Q: The target is the flagellar protein FlbD from Actinomycetes.

Target sequence: MITVTRLDSTRFAVNPDLIERIQESPDTTLHMVDGHVYVVREDMDAVIALVVDYRARVLGAAQALTSHAPAARTEV

Starting antibody Fv, numbered sequentially along each chain: VH: QVQLTESGPGLVAPSQSLSITCTVSGFSLSTGEAHWVRQPPGKGLEWLVVILGDGSTNYNSALKSRLSISKDNSKSQVFLKMNSLQTDDTAMYYCARLFSPIYWGQGTTLTVSS VL: DIELTQSPATLSVTPGDSVSLSCRASQSIETQLHWYQQKSHESPRLLIKYARIRASGIPSRFSGSGSGTDFTLSINSVETEDFGMYFCQQDFGAQITFGGGTKLEIK

A model of the two together, with the target as the first chain:
Amino acid sequence: MITVTRLDSTRFAVNPDLIERIQESPDTTLHMVDGHVYVVREDMDAVIALVVDYRARVLGAAQALTSHAPAARTEV
Amino acid sequence: QVQLTESGPGLVAPSQSLSITCTVSGFSLSTGEAHWVRQPPGKGLEWLVVILGDGSTNYNSALKSRLSISKDNSKSQVFLKMNSLQTDDTAMYYCARLFSPIYWGQGTTLTVSS
Amino acid sequence: DIELTQSPATLSVTPGDSVSLSCRASQSIETQLHWYQQKSHESPRLLIKYARIRASGIPSRFSGSGSGTDFTLSINSVETEDFGMYFCQQDFGAQITFGGGTKLEIK
């Protein structure tokens, strides 16, 4: 999940796997695969950065799990 | 291309009201937002107010009692009114977009002097 | 309201020096921090958006970093055109606020 901001300052989480496309006309809109459209304060570059950071955190957490359980998982 | 252009009276006397207009192009006021920001000479920036596409507004809480924003979507115009002007309201007044692609107008100078 | 504190107030440097400007928020604003340059008699110019993303047309010598409460604008090898005022701005809260500014001046 990534957190984005509506123009009125309220925040919500969106599933980045369900974003079909991001448009700037010039306002930034998130077009969801189910047809919903959200106007957000974050621009395209910022939303892309949020998605990249989310996926990086997921990979980092997965690596930490394999590193932090060596005593319990040292059998071959 | 987004453009914002401010126009105002330039000089007003203390206790009077400011009325300034922002004319916009390159986006729709029915969906996009517009802000007013001011800057006293040689000082920092102070955010005043936003009007959203749906007409809802949010004011700087310290100035809310003296500020009023409105718009005419069909004319692509945003209007700022400020009451009870004092000399410390002397500033450059900017119309801006601060959420979507960020863009600033050139500003209009207001001098409050007797 | 979320207060932004910029430091130093004035920074005197020779062209070619590398500098860092600080902006500290009174509470976490995540990455909702933008940096502007302003020269005399001009409108603010967006440099960095969302703490670390360079705006279009901004030279690569400008970079931003930080999240939460502590943010840094870095200028690698200052050029003569970089002298002027620098402001940070947040839009995390309902009240938009600006820092007091840092003046970058020639030594």

A: All structures and outcomes here are computed, and none is measured.

Q: What comes of heavy-chain R97N and S100R with light-chain Y50F? In CDR-H3, Arg97 forms a salt bridge with target Asp27, and Ser100 grazes target Asp27, Thr28 and Arg41. In CDR-L2, Tyr50 hydrogen-bonds to the target's Arg41 backbone and rests against its Glu42 and Ala46.

A: This is a poorer predicted binder than the start, with no reliable placement on the target. Removing the bridging charge and tyrosine hydroxyl may both matter.

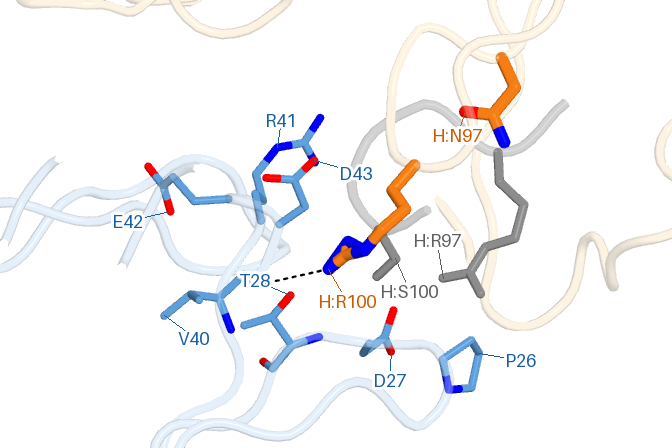
Heavy-chain S100R and R97N near target Asp27 and Arg41, with old side chains gray, new ones orange and target residues blue. Only one of the repeated predictions is pictured each time, with dashes for its possible hydrogen bonds; only those that persist from model to model count as bonds in the text.

Q: And heavy-chain E33Q with light-chain I53L? Glu33, in CDR-H1, sits near the target's like-charged Asp27. Ile53, in CDR-L2, lies against the target's helical Asp45 and Ala46.

A: The modelled interface improves greatly, making this the incumbent. Gln33 only brushes target Leu7 and Asp27, while Leu53 adds contact with target Ala49. Relieved repulsion and fuller helix packing probably outweigh a lost hydrogen bond from heavy-chain Thr31, though their shares are unknown.

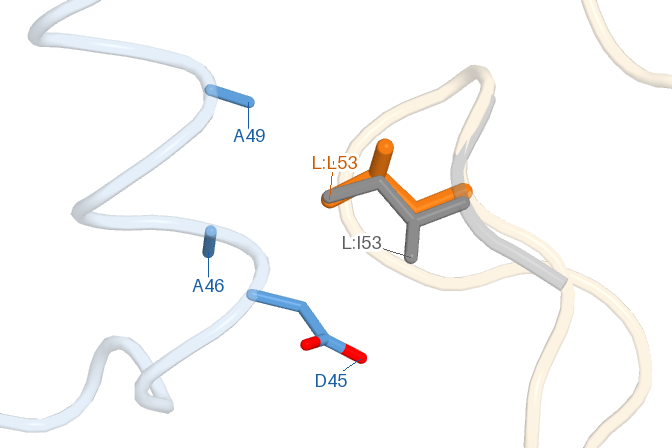
Light-chain I53L beside target Asp45, Ala46 and Ala49.

Q: What about heavy-chain F27I, R97Y and F99L? Phe27 leans on target Pro26, Arg97 pairs with target Asp27, and Phe99 covers target Leu7 and Arg41.

A: The design is predicted to bind far more weakly, and its pose is uncertain. Losing two phenyl rings and a salt bridge together may remove too much support.

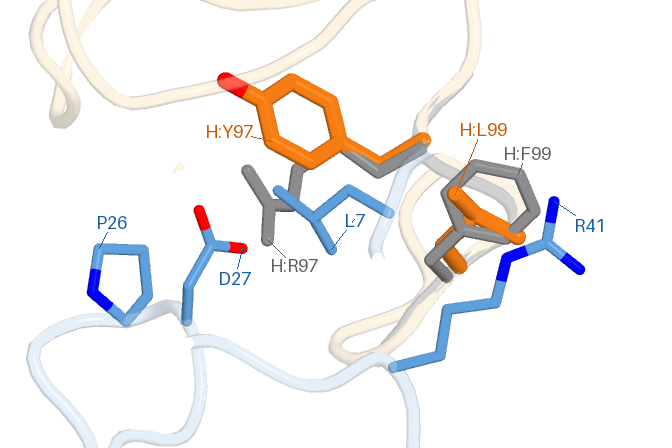
Heavy-chain F99L and R97Y near target Leu7, Pro26, Asp27 and Arg41.

Q: Light-chain Leu53 contacts target Asp45, Ala46 and Ala49. How does L53Y fare?

A: The modelled interface deteriorates sharply. Tyr53 merely skims target Ala49, and light-chain Gln32 loses its hydrogen bond to target Thr5. The rigid ring probably fits this alanine surface less well than leucine.

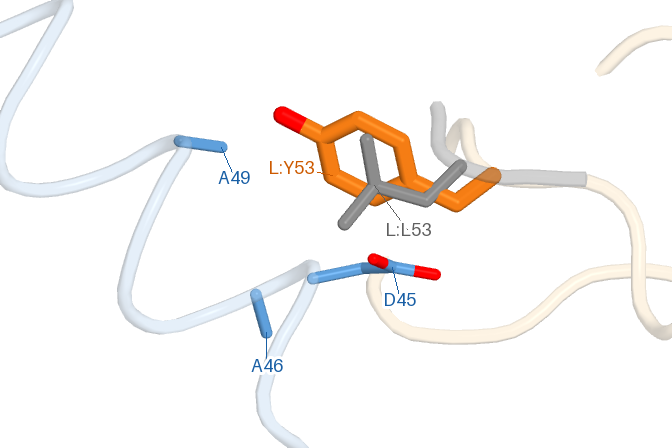
Light-chain L53Y beside target Asp45, Ala46 and Ala49.

Q: What does light-chain Q32H do? Gln32, in CDR-L1, hydrogen-bonds to target Thr5.

A: It gives a better predicted binder and becomes the incumbent. His32 makes only glancing contact with target Thr5 and Glu42, so the contacts don't explain the gain.

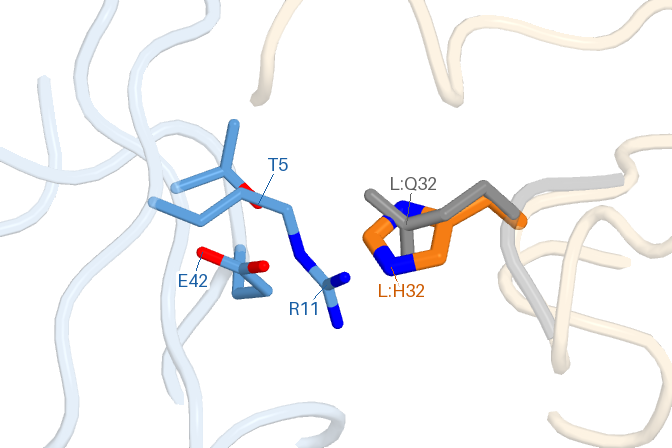
Light-chain Q32H near target Thr5, Arg11 and Glu42.

Q: How about light-chain R52Y, F92V and G93E? Arg52 forms a salt bridge with target Asp53. In CDR-L3, Phe92 lies against target Arg11, and Gly93 grazes target Ser9 and Arg41.

A: The result is a much poorer predicted binder. Tyr52 just brushes target Ala49, Val92 has no stable contact, and Glu93 adds none. The lost charge pair and aromatic packing are both plausible causes.

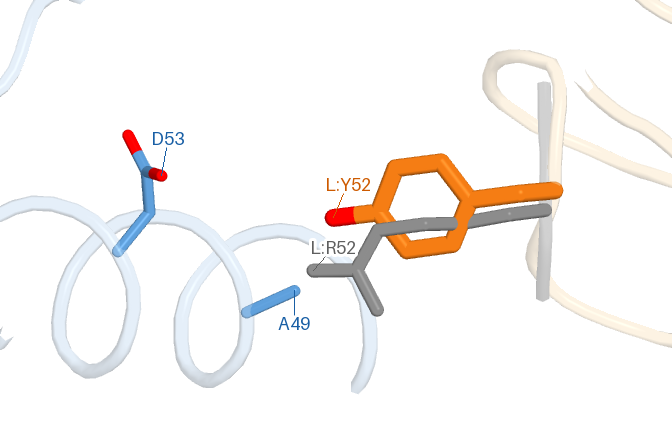
Light-chain R52Y near target Ala49 and Asp53.

Q: And light-chain E30D with L53K? Glu30 pairs with target Arg11, and Leu53 covers the target's helix.

A: Predicted binding is weaker, despite new hydrogen bonds elsewhere. Asp30 seems too short to reach target Arg11, and Lys53 only skims target Asp45, giving up the nonpolar packing. Light-chain Lys49 also loses its salt bridge to that aspartate.

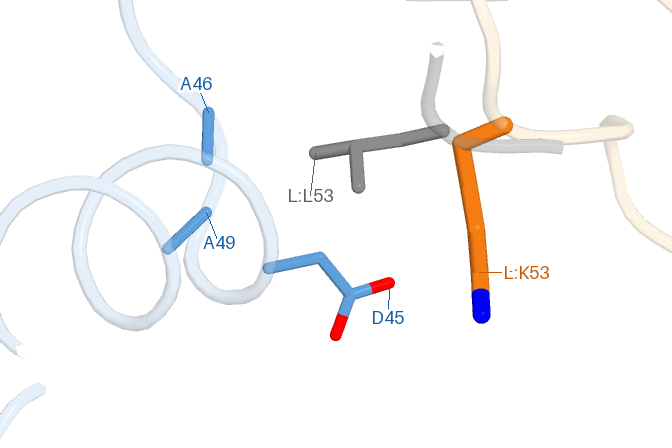
Light-chain L53K beside target Asp45, Ala46 and Ala49.

Q: What follows from heavy-chain G26A and P101M with light-chain I96L? Gly26 brushes target Pro26, Pro101 in CDR-H3 rests on it, and Ile96 has no stable target contact.

A: This design is predicted to bind more tightly and takes over as the incumbent. Met101 spans target Glu24 and Pro26, while Ala26 and Leu96 make no lasting contact. Heavy-chain Gln33 now hydrogen-bonds to target Asp27, and heavy-chain Arg97 and Ser100 engage target Pro26, though some contacts around target Arg41 to Asp45 go. Methionine's reach is a likely contributor, but it isn't isolated.

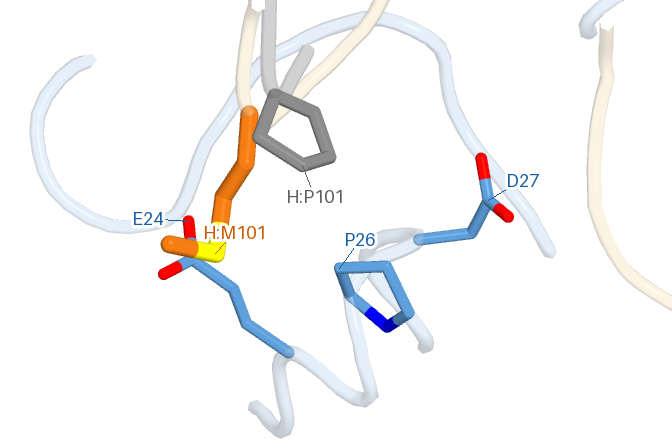
Heavy-chain P101M near target Glu24, Pro26 and Asp27.

Q: What of heavy-chain F99G and M101N? Phe99 covers target Leu7 and Arg41, and Met101 covers target Glu24 and Pro26.

A: There is a large deterioration in the modelled interface. Gly99 scarcely meets target Arg41, and Asn101 trades packing for a hydrogen bond to target Glu24. One polar contact probably cannot replace two large nonpolar side chains.

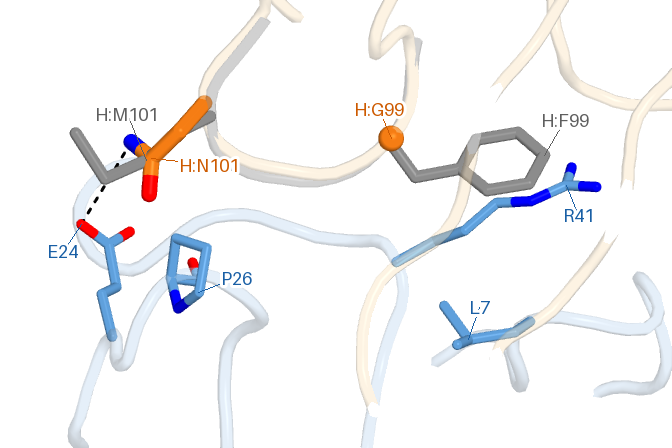
Heavy-chain M101N and F99G near target Leu7, Glu24, Pro26 and Arg41.

Q: Suppose heavy-chain M101P and light-chain H32Q restore two starting residues, alongside light-chain R52S? Met101 spans target Glu24 and Pro26, His32 grazes target Thr5 and Glu42, and Arg52 pairs with target Asp53.

A: That makes a far poorer predicted binder. Pro101 contacts only target Pro26, Gln32 touches lightly, and Ser52 loses contact. Undoing parts of earlier gains probably compounds the missing salt bridge.

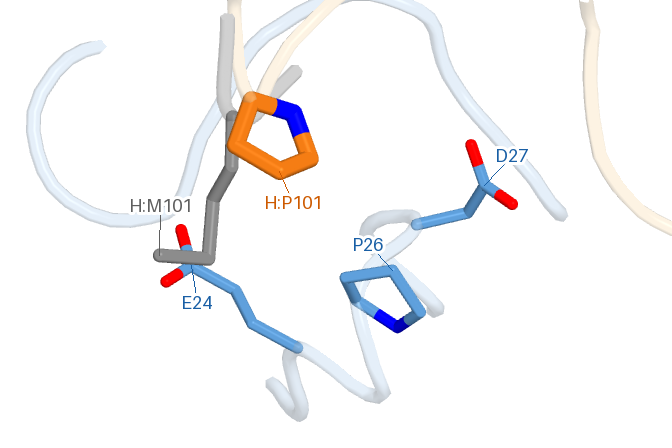
Heavy-chain M101P near target Glu24, Pro26 and Asp27.

Q: And heavy-chain S100T with M101R? Ser100 hydrogen-bonds to the backbone of target Pro26, Thr28 and Arg41, and to the Thr28 side chain. Met101 rests on target Glu24 and Pro26.

A: The modelled interface deteriorates. Arg101 forms a salt bridge with target Glu24 but leaves Pro26. Thr100 hydrogen-bonds to target Asp27 and Arg41, losing the bonds to Pro26 and Thr28. The new charge pair apparently doesn't repay these losses.

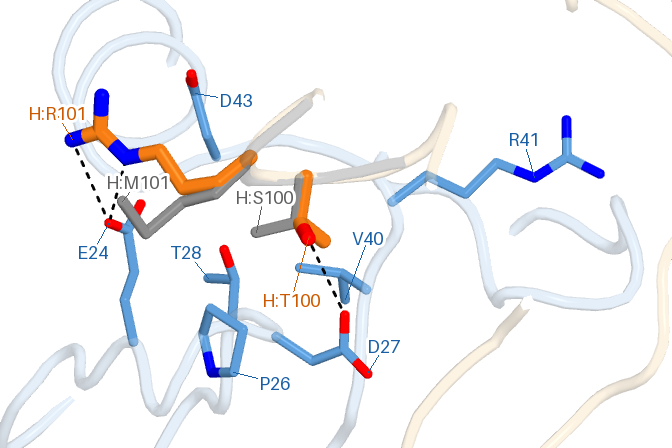
Heavy-chain S100T and M101R near target Glu24, Pro26, Asp27 and Thr28.

Q: What happens with heavy-chain L52I, R97Q and F99A? Leu52, in CDR-H2, contacts target Leu7 and Asp8. Arg97 engages target Pro26 and Asp27, and Phe99 target Leu7 and Arg41.

A: Much weaker binding is predicted. Ile52 keeps only target Leu7, Ala99 only target Arg41, and Gln97 neither partner. Heavy-chain Ser100 also sheds hydrogen bonds, suggesting that its neighbours help position it.

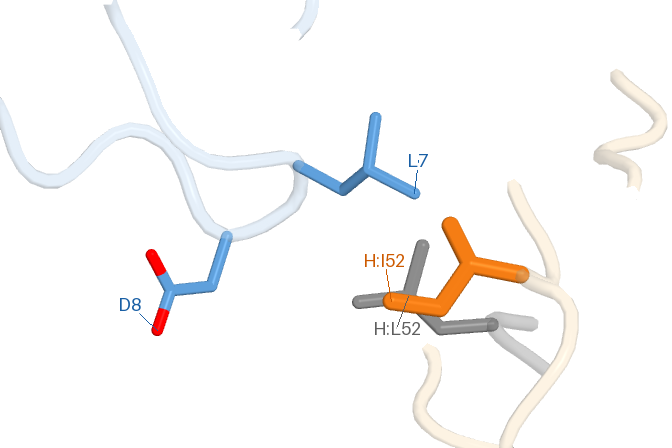
Heavy-chain L52I beside target Leu7 and Asp8.

Q: How does heavy-chain M101F do with light-chain L53M and G93R? Met101 covers target Glu24 and Pro26, Leu53 covers target Ala46 and Ala49, and Gly93's backbone hydrogen-bonds to target Arg41.

A: It is a much poorer predicted binder. Met53 keeps the helix contacts and adds target Asp45, but Phe101 loses target Glu24. Arg93 loses the backbone bond, and its positive charge may be unwelcome near target Arg41.

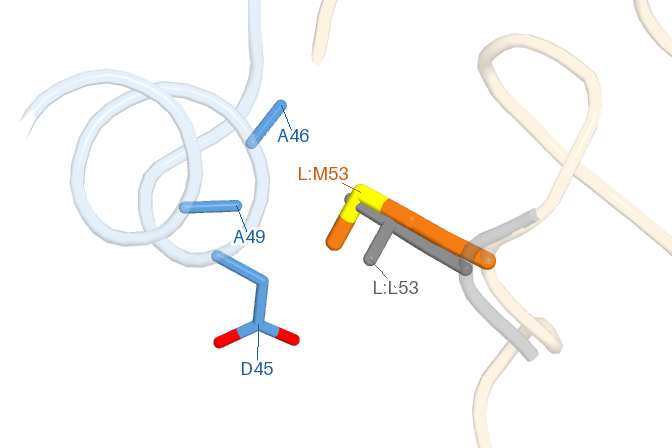
Light-chain L53M beside target Asp45, Ala46 and Ala49.

Q: And heavy-chain R97S with light-chain Y50K? Arg97 holds target Pro26 and Asp27, while Tyr50 lies against target Glu42 and Ala46.

A: The modelled interface deteriorates severely, leaving no dependable pose. Serine cannot form the salt bridge and lysine lacks the ring's broad face, so either substitution could be responsible.

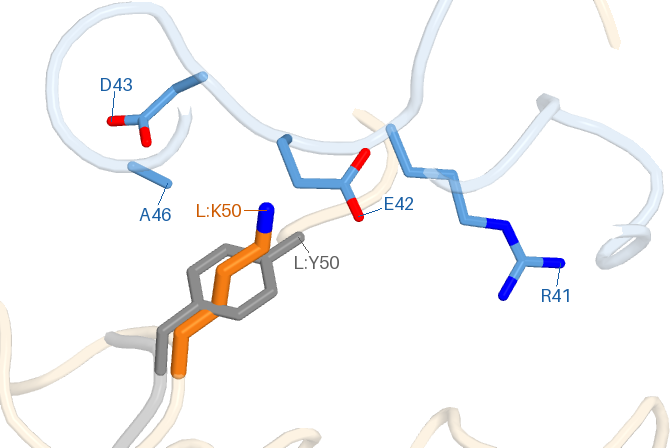
Light-chain Y50K, laid onto the earlier design's pose, near target Glu42 and Ala46.

Q: What about heavy-chain S100Q alone? Ser100 lies against target Asp27 and hydrogen-bonds to target Pro26, Thr28 and Arg41.

A: Predicted binding is essentially unchanged, and the incumbent stays. Gln100 keeps the backbone bond to target Arg41, rests against target Leu7, Asp27 and Arg41, and hydrogen-bonds to the target's Val40 backbone. One polar network seems to replace another.

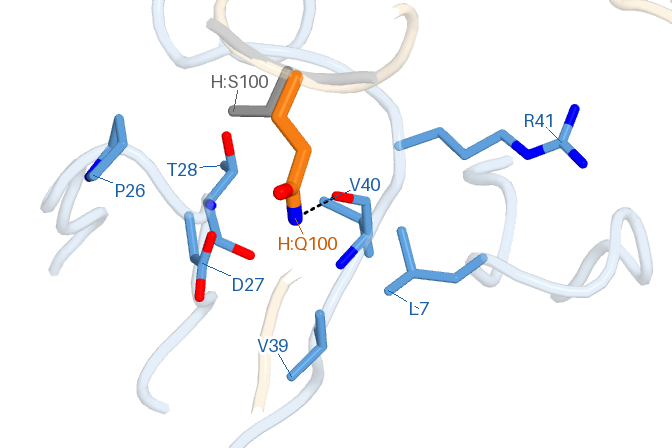
Heavy-chain S100Q near target Leu7, Asp27, Val40 and Arg41.

Q: Then heavy-chain F99D with light-chain A94N? Phe99 covers target Leu7 and Arg41, and Ala94 grazes target Ser9.

A: This is a far poorer predicted binder, with no trustworthy pose. Aspartate could in principle pair with target Arg41, but it removes the ring and puts negative charge near target Asp27. Asn94's part is unclear.

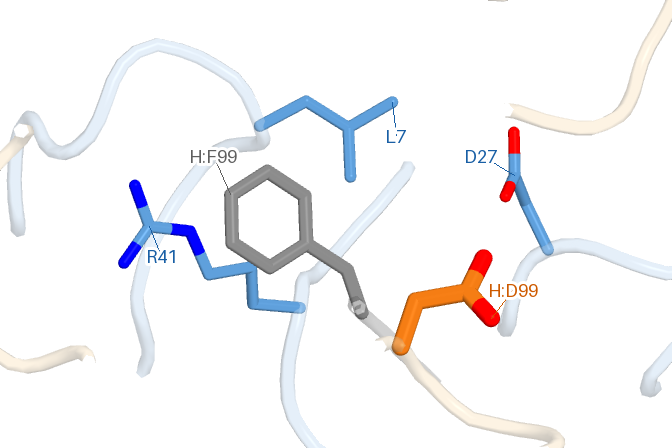
Heavy-chain F99D near target Leu7, Asp27 and Arg41.

Q: What do heavy-chain G32A and light-chain K49R give? Gly32 brushes target Asp27. Lys49, in the framework, lies against target Asp43 and Asp45, forming salt bridges with both.

A: The design is predicted to bind more weakly. Arg49 keeps both bridges but packs only against target Asp43, and Ala32 still just brushes target Asp27. These small differences don't clearly explain the decline.

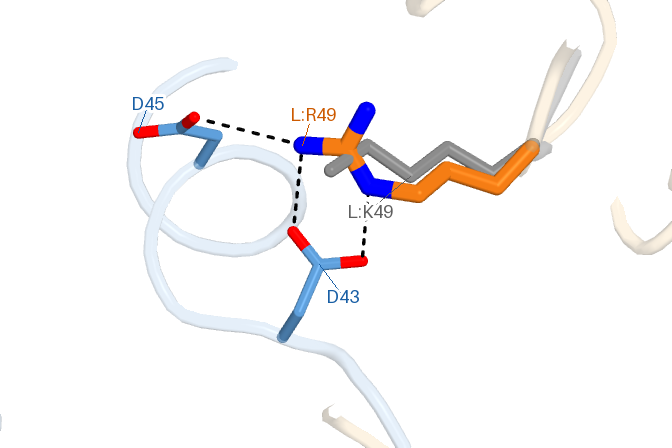
Light-chain K49R beside target Asp43 and Asp45.

Q: Which design is best overall?

A: The incumbent with heavy-chain G26A, E33Q and P101M and light-chain Q32H, I53L and I96L. It is a far better predicted binder than the start, with a confidently modelled interface.

Final sequence: VH: QVQLTESGPGLVAPSQSLSITCTVSAFSLSTGQAHWVRQPPGKGLEWLVVILGDGSTNYNSALKSRLSISKDNSKSQVFLKMNSLQTDDTAMYYCARLFSMIYWGQGTTLTVSS VL: DIELTQSPATLSVTPGDSVSLSCRASQSIETHLHWYQQKSHESPRLLIKYARLRASGIPSRFSGSGSGTDFTLSINSVETEDFGMYFCQQDFGAQLTFGGGTKLEIK

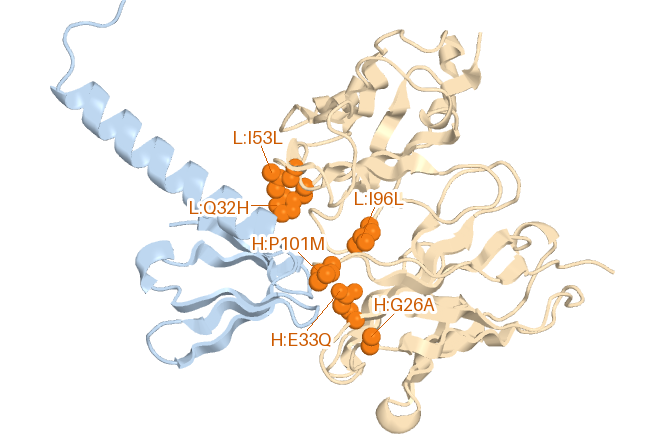
The final complex, with the target pale blue, the binder pale orange and side chains differing from the start as orange spheres.

Q: What does this target want from a binder?

A: The predictions favor positive charges facing its aspartates: heavy-chain Arg97 at Asp27, light-chain Lys49 at Asp43 and Asp45, and light-chain Arg52 at Asp53. They also favor aromatic packing, with heavy-chain Phe99 on target Leu7 and Arg41, light-chain Tyr50 on target Glu42 and Ala46, and light-chain Phe92 on target Arg11. Most of this evidence comes from combined substitutions.

Leucine at light-chain 53 suits the target's helical alanines, and flexible methionine at heavy-chain 101 spans target Glu24 and Pro26. Heavy-chain 100 accepts polar serine or glutamine, and histidine beats glutamine at light-chain 32.

The predictions disfavor acidic residues near target Asp27, where neutral heavy-chain Gln33 fits. They also disfavor tyrosine at light-chain 53, and designs that shrink heavy-chain Phe99 or remove either bridging arginine.